Student: The target is the DUF2513 domain-containing protein from Pseudomonas.

Target sequence: MKRNMELIRALLTTVEALPDLDATLRPDQLEGYAPEAVTYHMLLLQQAGYLEVTVTEYVGEGLDCIARRLTWDGQAYLATLREPDEQA

Starting minibinder sequence: NLKDKKMVKEFKDTLEETKKELTKFVDIVVGKGSKELSKIAIEIVEPIFKPMLNLSKEVRKKAESNKAKRQADDLIISFNEDVAPLVKKLENN

A model of the two together, with the target as the first chain:
Amino acid sequence: MKRNMELIRALLTTVEALPDLDATLRPDQLEGYAPEAVTYHMLLLQQAGYLEVTVTEYVGEGLDCIARRLTWDGQAYLATLREPDEQA
Amino acid sequence: NLKDKKMVKEFKDTLEETKKELTKFVDIVVGKGSKELSKIAIEIVEPIFKPMLNLSKEVRKKAESNKAKRQADDLIISFNEDVAPLVKKLENN
């Protein structure tokens, strides 16, 4: 799968907006994107150190992800994705 | 929330009883030392996970607080961590 920057921005924005420390985002909760694509991007953003993700290989069901919160670096990265919009 | 606490507790107890019975079953099969029975046992154990995962999703949906929803997720993740080694025991027999 190839990186989708629109998905990345949407995903990070949605996680930033979670209302409390117990709230989480599952891949099927990001509207407009296939859950498989969201899962792939959660893995990429975790690897990059931008997103805290619980990754589980379920017996007989394969891989699943739960996004918990942005890291410090993830919030900084999201801000860089927004800079062109503010300069308009 | 007392409703959420009761539901999460019942789910937790269900997972613990299921794990207990699966452990007994796997230990018996491994004790026989039969590769054929172990292969059959994998086909019995692995499909049990999907109903438990679906139950966790229902608990998450019906829970009112985000804390209870997180607890449902944490419980099924822990259950997977406990069941995966049982499947490995059967594979390695």

Tutor: All the structures and binding effects we discuss are computed predictions, not measurements.

Student: F49 sits in the binder's helix 2, with no contacts to assign because the starting design has no reliable docking position. Is predicted binding worse or better with F49L?

Tutor: Far better, and this variant becomes the template for further mutations. L49 rests against target V59. A smaller, branched hydrophobic side chain probably fits here more easily than an aromatic ring.

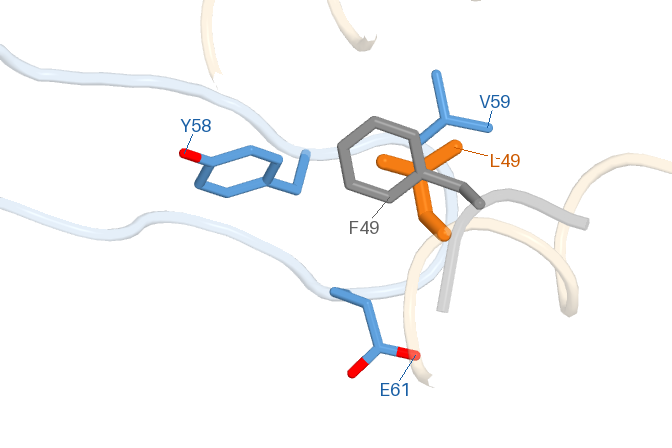
F49L beside target Y58, V59 and E61, with the old side chain gray, the new one orange and target residues blue. Dashes in these pictures mark polar contacts in a single prediction; the text counts only contacts that most of the models share.

Student: E81, in helix 3, has no lasting target contact. I claim the E81Q variant and the template are predicted to bind about equally. True or false?

Tutor: False; the variant is predicted to bind better and becomes the template. Q81 makes no lasting contact either, but binder L53 now meets target E61. Removing a negative charge may suit this acidic target.

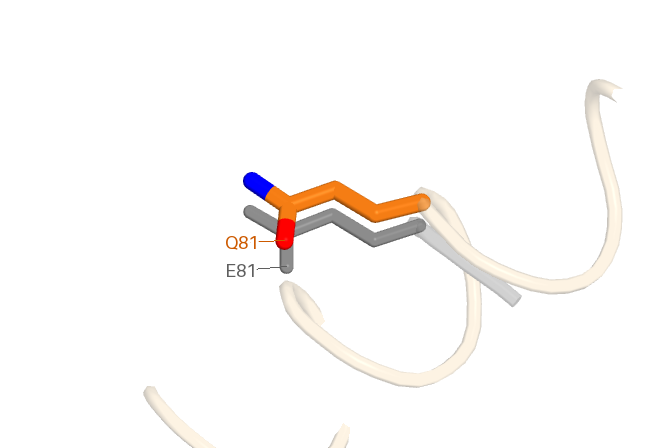
E81Q, with no target residue near enough to draw.

Student: L53, in helix 2, lies against target Y58 and E61. Is the L53M variant a stronger or weaker predicted binder than the template?

Tutor: Much weaker, with no dependable placement on the target. Methionine is also hydrophobic, so leucine's branched shape seems to matter.

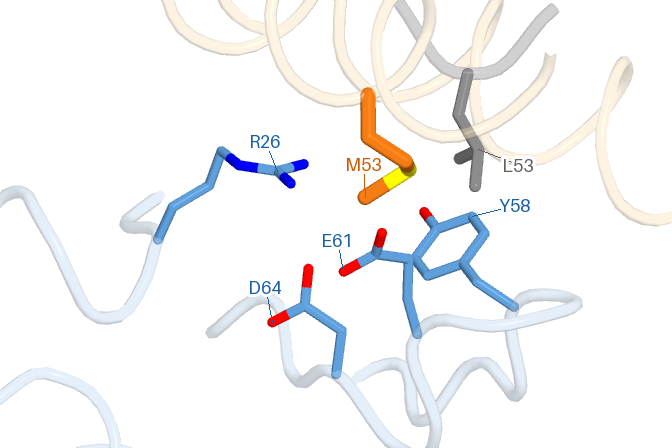
L53M with target R26, Y58, E61 and D64.

Student: Binder L49 touches target Y58 and V59. R60, in helix 2, hydrogen-bonds to target T24 and lies against the like-charged R26. N66, in helix 3, hydrogen-bonds to target D20 and contacts D22 and A23. Is modelled binding worse or better with L49W+R60S+N66Y?

Tutor: Far worse, and the docking becomes uncertain. Tryptophan may be too bulky, and the other mutations may cost hydrogen bonds, but their effects cannot be separated.

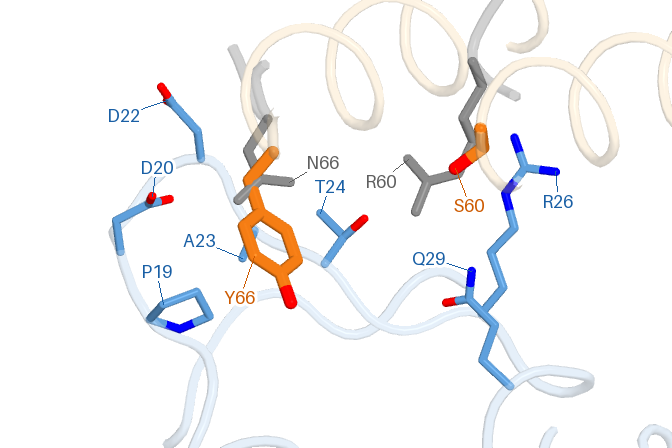
N66Y+R60S with target P19, D20, D22, A23, T24, R26 and Q29.

Student: In helix 2, E46 touches target V59, while E58 and the binder's loop residue E64 have no consistent contact. True or false: E46K+E58K+E64D leaves predicted binding about the same?

Tutor: False; predicted binding improves, and all three mutations join the template. K46 still touches target V59, while binder R60 loses its hydrogen bond to target T24. The lysines may complement the target's negative charge, though no single mutation can take the credit.

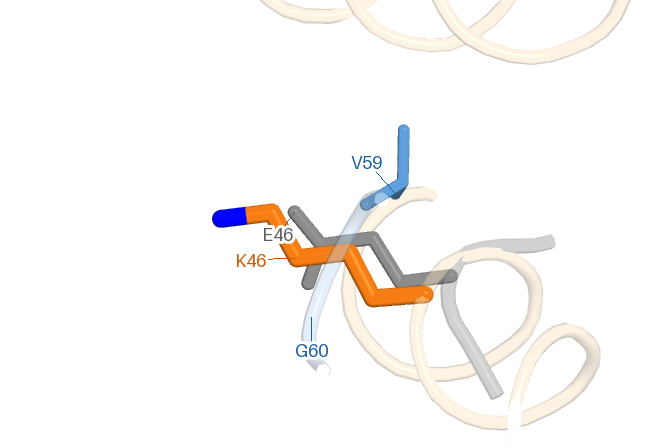
E46K beside target V59 and G60.

Student: Neither E17 in helix 1 nor P85 in helix 3 keeps contact with the target. Is the E17K+P85A variant expected to bind more strongly or more weakly than the template?

Tutor: More strongly, so both carry forward. Neither new residue engages the target, but binder V83 now rests on target V59. Replacing proline may make helix 3 more regular, and the charge reversal could also help.

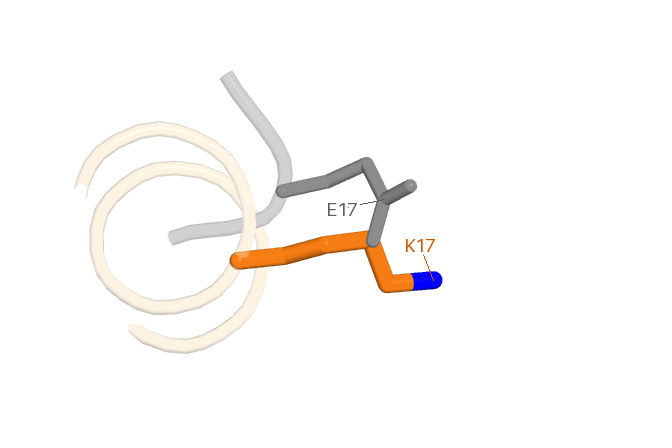
E17K, with no target residue within drawing range.

Student: K67, in helix 3, only grazes target D22. Is computed binding worse or better with K67M?

Tutor: Neither; it is about unchanged, and the template stays. M67 grazes the same residue, suggesting that the positive charge contributes little here.

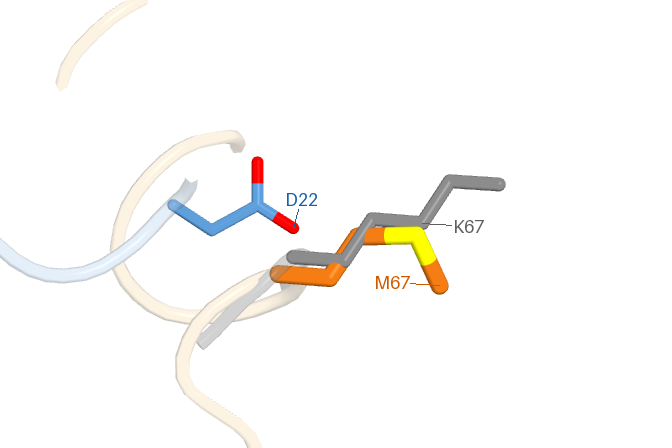
K67M near target D22.

Student: A84, in helix 3, just brushes target V59. I claim the A84L variant and the template have about equal predicted affinity. True or false?

Tutor: True, so the template keeps alanine. Leucine sits more fully against target V59, but that added contact brings no evident benefit.

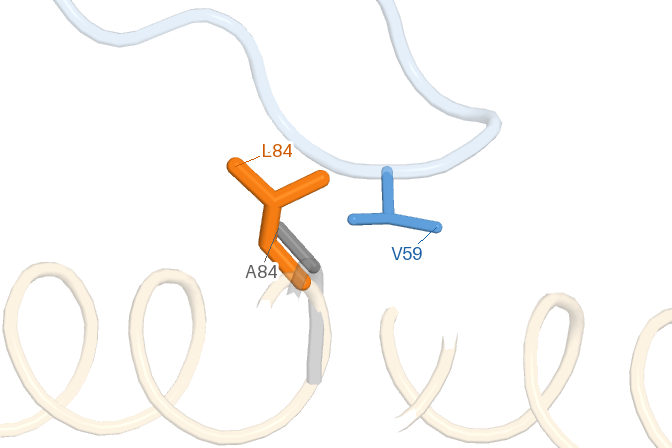
A84L beside target V59.

Student: Back at binder L53, which contacts target Y58 and E61, is the L53G variant a stronger or weaker predicted binder?

Tutor: Much weaker, with no reliable bound arrangement. Glycine removes the side chain and may loosen the helix. Together with the methionine result, this suggests a need for leucine's particular size and shape.

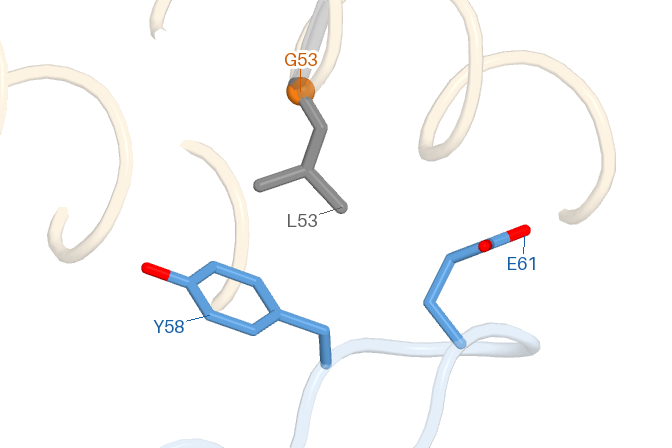
L53G laid onto the template's pose, with target Y58 and E61.

Student: N80, in helix 3, hydrogen-bonds to the backbone of target E57 and V59 and leans on Y58. Is predicted binding worse or better with N80D?

Tutor: Far worse, and the binder has no clear placement. Asparagine's amide can both donate and accept hydrogen bonds, whereas charged aspartate only accepts. That probably spoils the backbone pairing while bringing negative charge to an acidic region.

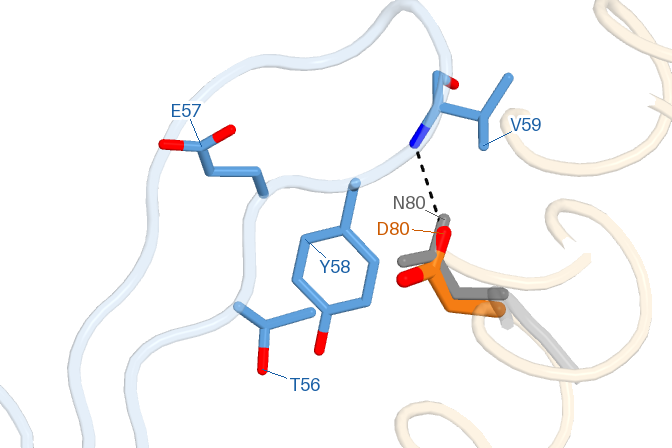
N80D with target T56, E57, Y58 and V59.

Student: Binder L49 now rests on target Y58, while D73, in helix 3, forms a salt bridge with target R26 and touches I66. True or false: the L49F+D73A variant is modelled to bind about as well as the template?

Tutor: False; modelled binding is far worse, with no trustworthy docking. The variant restores the phenylalanine disfavored earlier and removes the charge needed for the salt bridge. Either or both could be responsible.

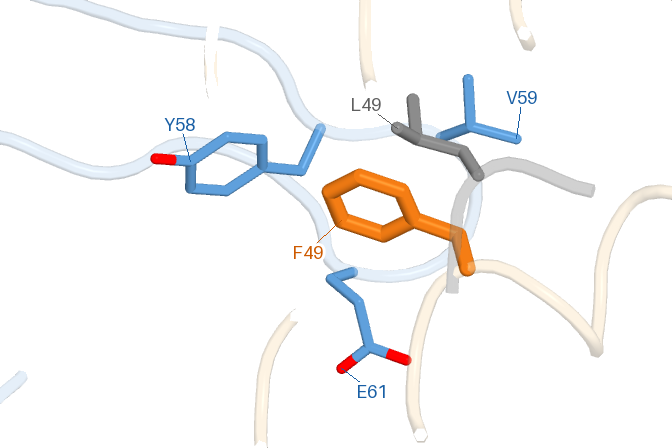
L49F with target Y58, V59 and E61.

Student: K50, in helix 2, lies against target E61. Is the K50S variant expected to be a stronger or weaker binder?

Tutor: Neither; it is about on par, and the template stands. Serine scarcely reaches target E61, so the lysine's contact appears dispensable.

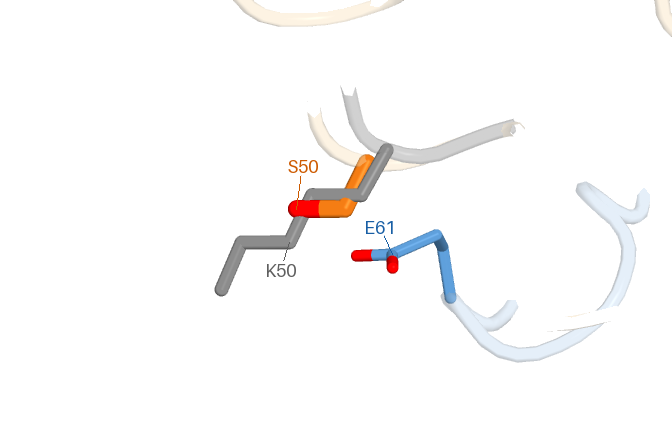
K50S near target E61.

Student: Binder N66 hydrogen-bonds to target D20, and binder D73 pairs with target R26. Is computed binding worse or better with N66Y+D73Q?

Tutor: Far worse. Y66 spreads over target P19, D20, D22 and A23 without the hydrogen bond. Q73 still touches target I66 but trades the salt bridge for hydrogen bonds to R26 and Y58. Binder R70 gains a hydrogen bond to the target's L21 backbone, while binder R60 stops resting on R26. The new contacts apparently cannot replace the original polar pairings, though neither mutation is isolated.

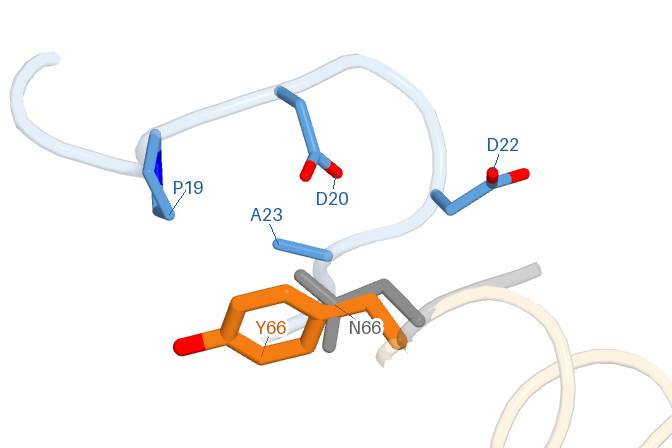
N66Y with target P19, D20, D22 and A23.

Student: I77, in helix 3, lightly brushes target T54, T56 and Y58. I claim I77V leaves predicted binding about equal. True or false?

Tutor: False; the variant is predicted to bind worse. Valine still brushes target T56 and Y58 but no longer reaches T54. Isoleucine's extra carbon may fill space against the strand, though such light contacts explain little.

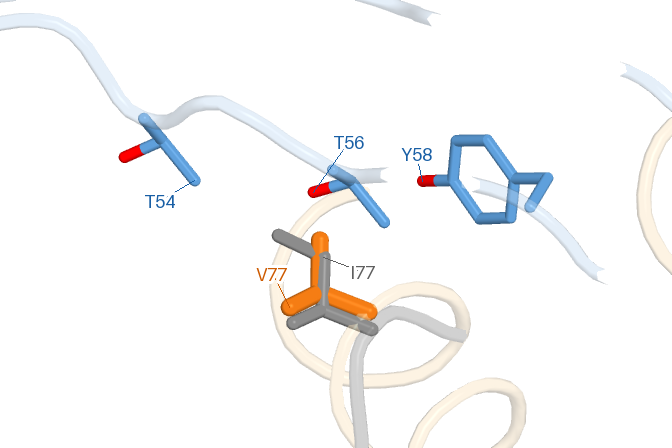
I77V with target T54, T56 and Y58.

Student: Returning to binder K67 and its faint contact with target D22, is the K67S variant a stronger or weaker predicted binder?

Tutor: Neither, so the template is unchanged. Serine keeps the faint contact, as methionine does, suggesting a tolerant position.

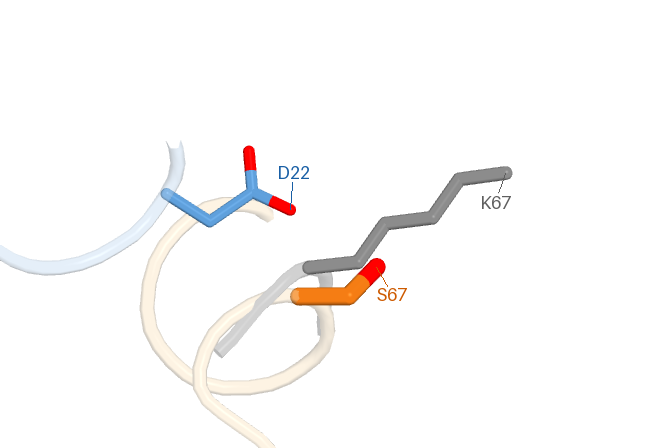
K67S near target D22.

Student: Binder R60 lies against target R26 despite their like charges, and binder K67 skims target D22. Is modelled binding worse or better with R60V+K67S?

Tutor: Worse. S67 still skims target D22, but V60 hardly reaches R26. Since K67S alone changes little, R60V is the likely cause. Arginine's long side chain may supply enough packing to outweigh the repulsion.

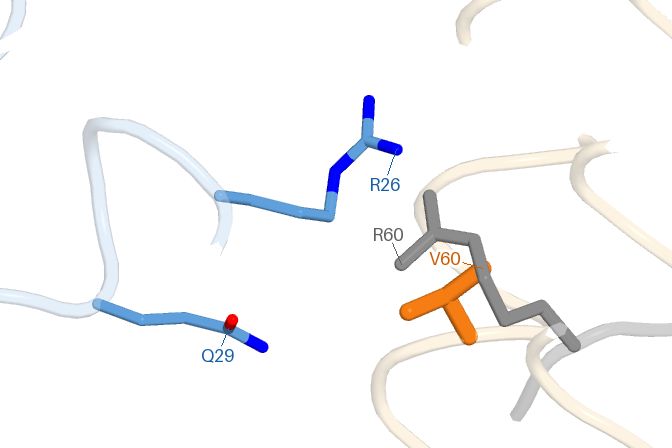
R60V with target R26 and Q29.

Student: D4, in helix 1, has no persistent target contact. True or false: the D4E variant and the template are predicted to bind about equally?

Tutor: True, and the template stays. Glutamate keeps the charge and also makes no persistent contact, so the interface probably feels little difference.

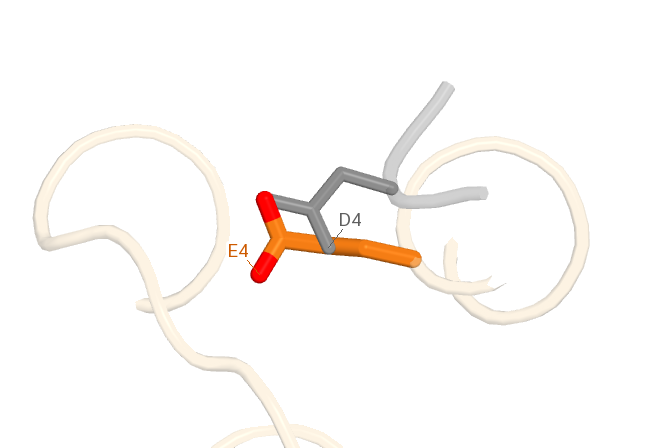
D4E, with no target residue close enough to show.

Student: Binder N66 hydrogen-bonds to target D20, while binder D73 bridges to target R26 and touches I66. Is the N66E+D73L variant a stronger or weaker predicted binder?

Tutor: Much weaker. E66 still touches target D20, D22 and A23, and L73 touches target I66, but the hydrogen bond and salt bridge are gone. Binder R60 also loses its packing against target R26, and binder R70 its salt bridge with target D22. Glutamate may repel the acidic loop, and leucine cannot pair with arginine, but each mutation's share is unknown.

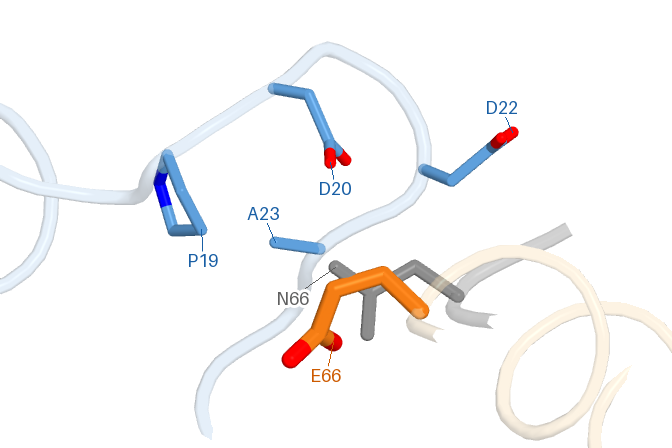
N66E with target P19, D20, D22 and A23.

Student: Which design comes out best overall?

Tutor: The template carrying E17K+E46K+F49L+E58K+E64D+E81Q+P85A. It is predicted to bind far better than the start, with a confidently modelled interface.

Final sequence: NLKDKKMVKEFKDTLEKTKKELTKFVDIVVGKGSKELSKIAIEIVKPILKPMLNLSKKVRKKADSNKAKRQADDLIISFNQDVAALVKKLENN

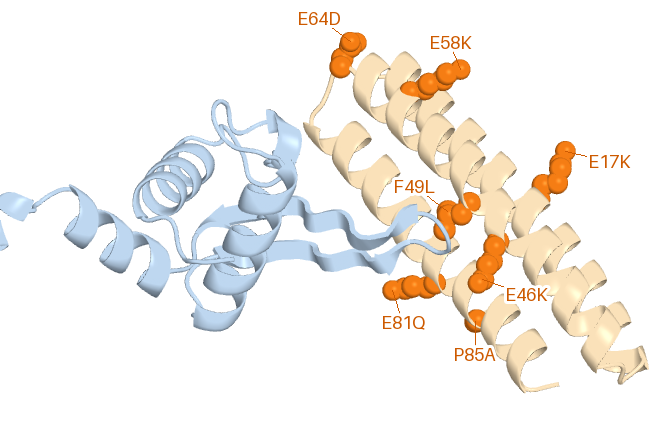
The final complex, with the target pale blue, the binder pale orange and side chains that differ from the start as orange spheres.

Student: What does this target want from a binder?

Tutor: The predictions favor helices 2 and 3 covering target Y58, V59 and E61, with leucine at binder positions 49 and 53. Binder I76 and V83 add hydrophobic contact, isoleucine is preferred to valine at 77, and N80 offers an amide to the target's backbone.

They also favor keeping the polar partners: binder N66 with target D20, D73 with target R26, and the long R60 against that same arginine. Binder R70 and D74 form salt bridges with target D22 and R68, though no variant tests them. Less negative charge elsewhere and removal of the helix 3 proline accompany predicted gains, while positions 4, 50, 67 and 84 tolerate the mutations tried.

The predictions argue against aromatic bulk at 49, methionine or glycine at 53, aspartate at 80, shortening R60, and replacing N66 and D73 together.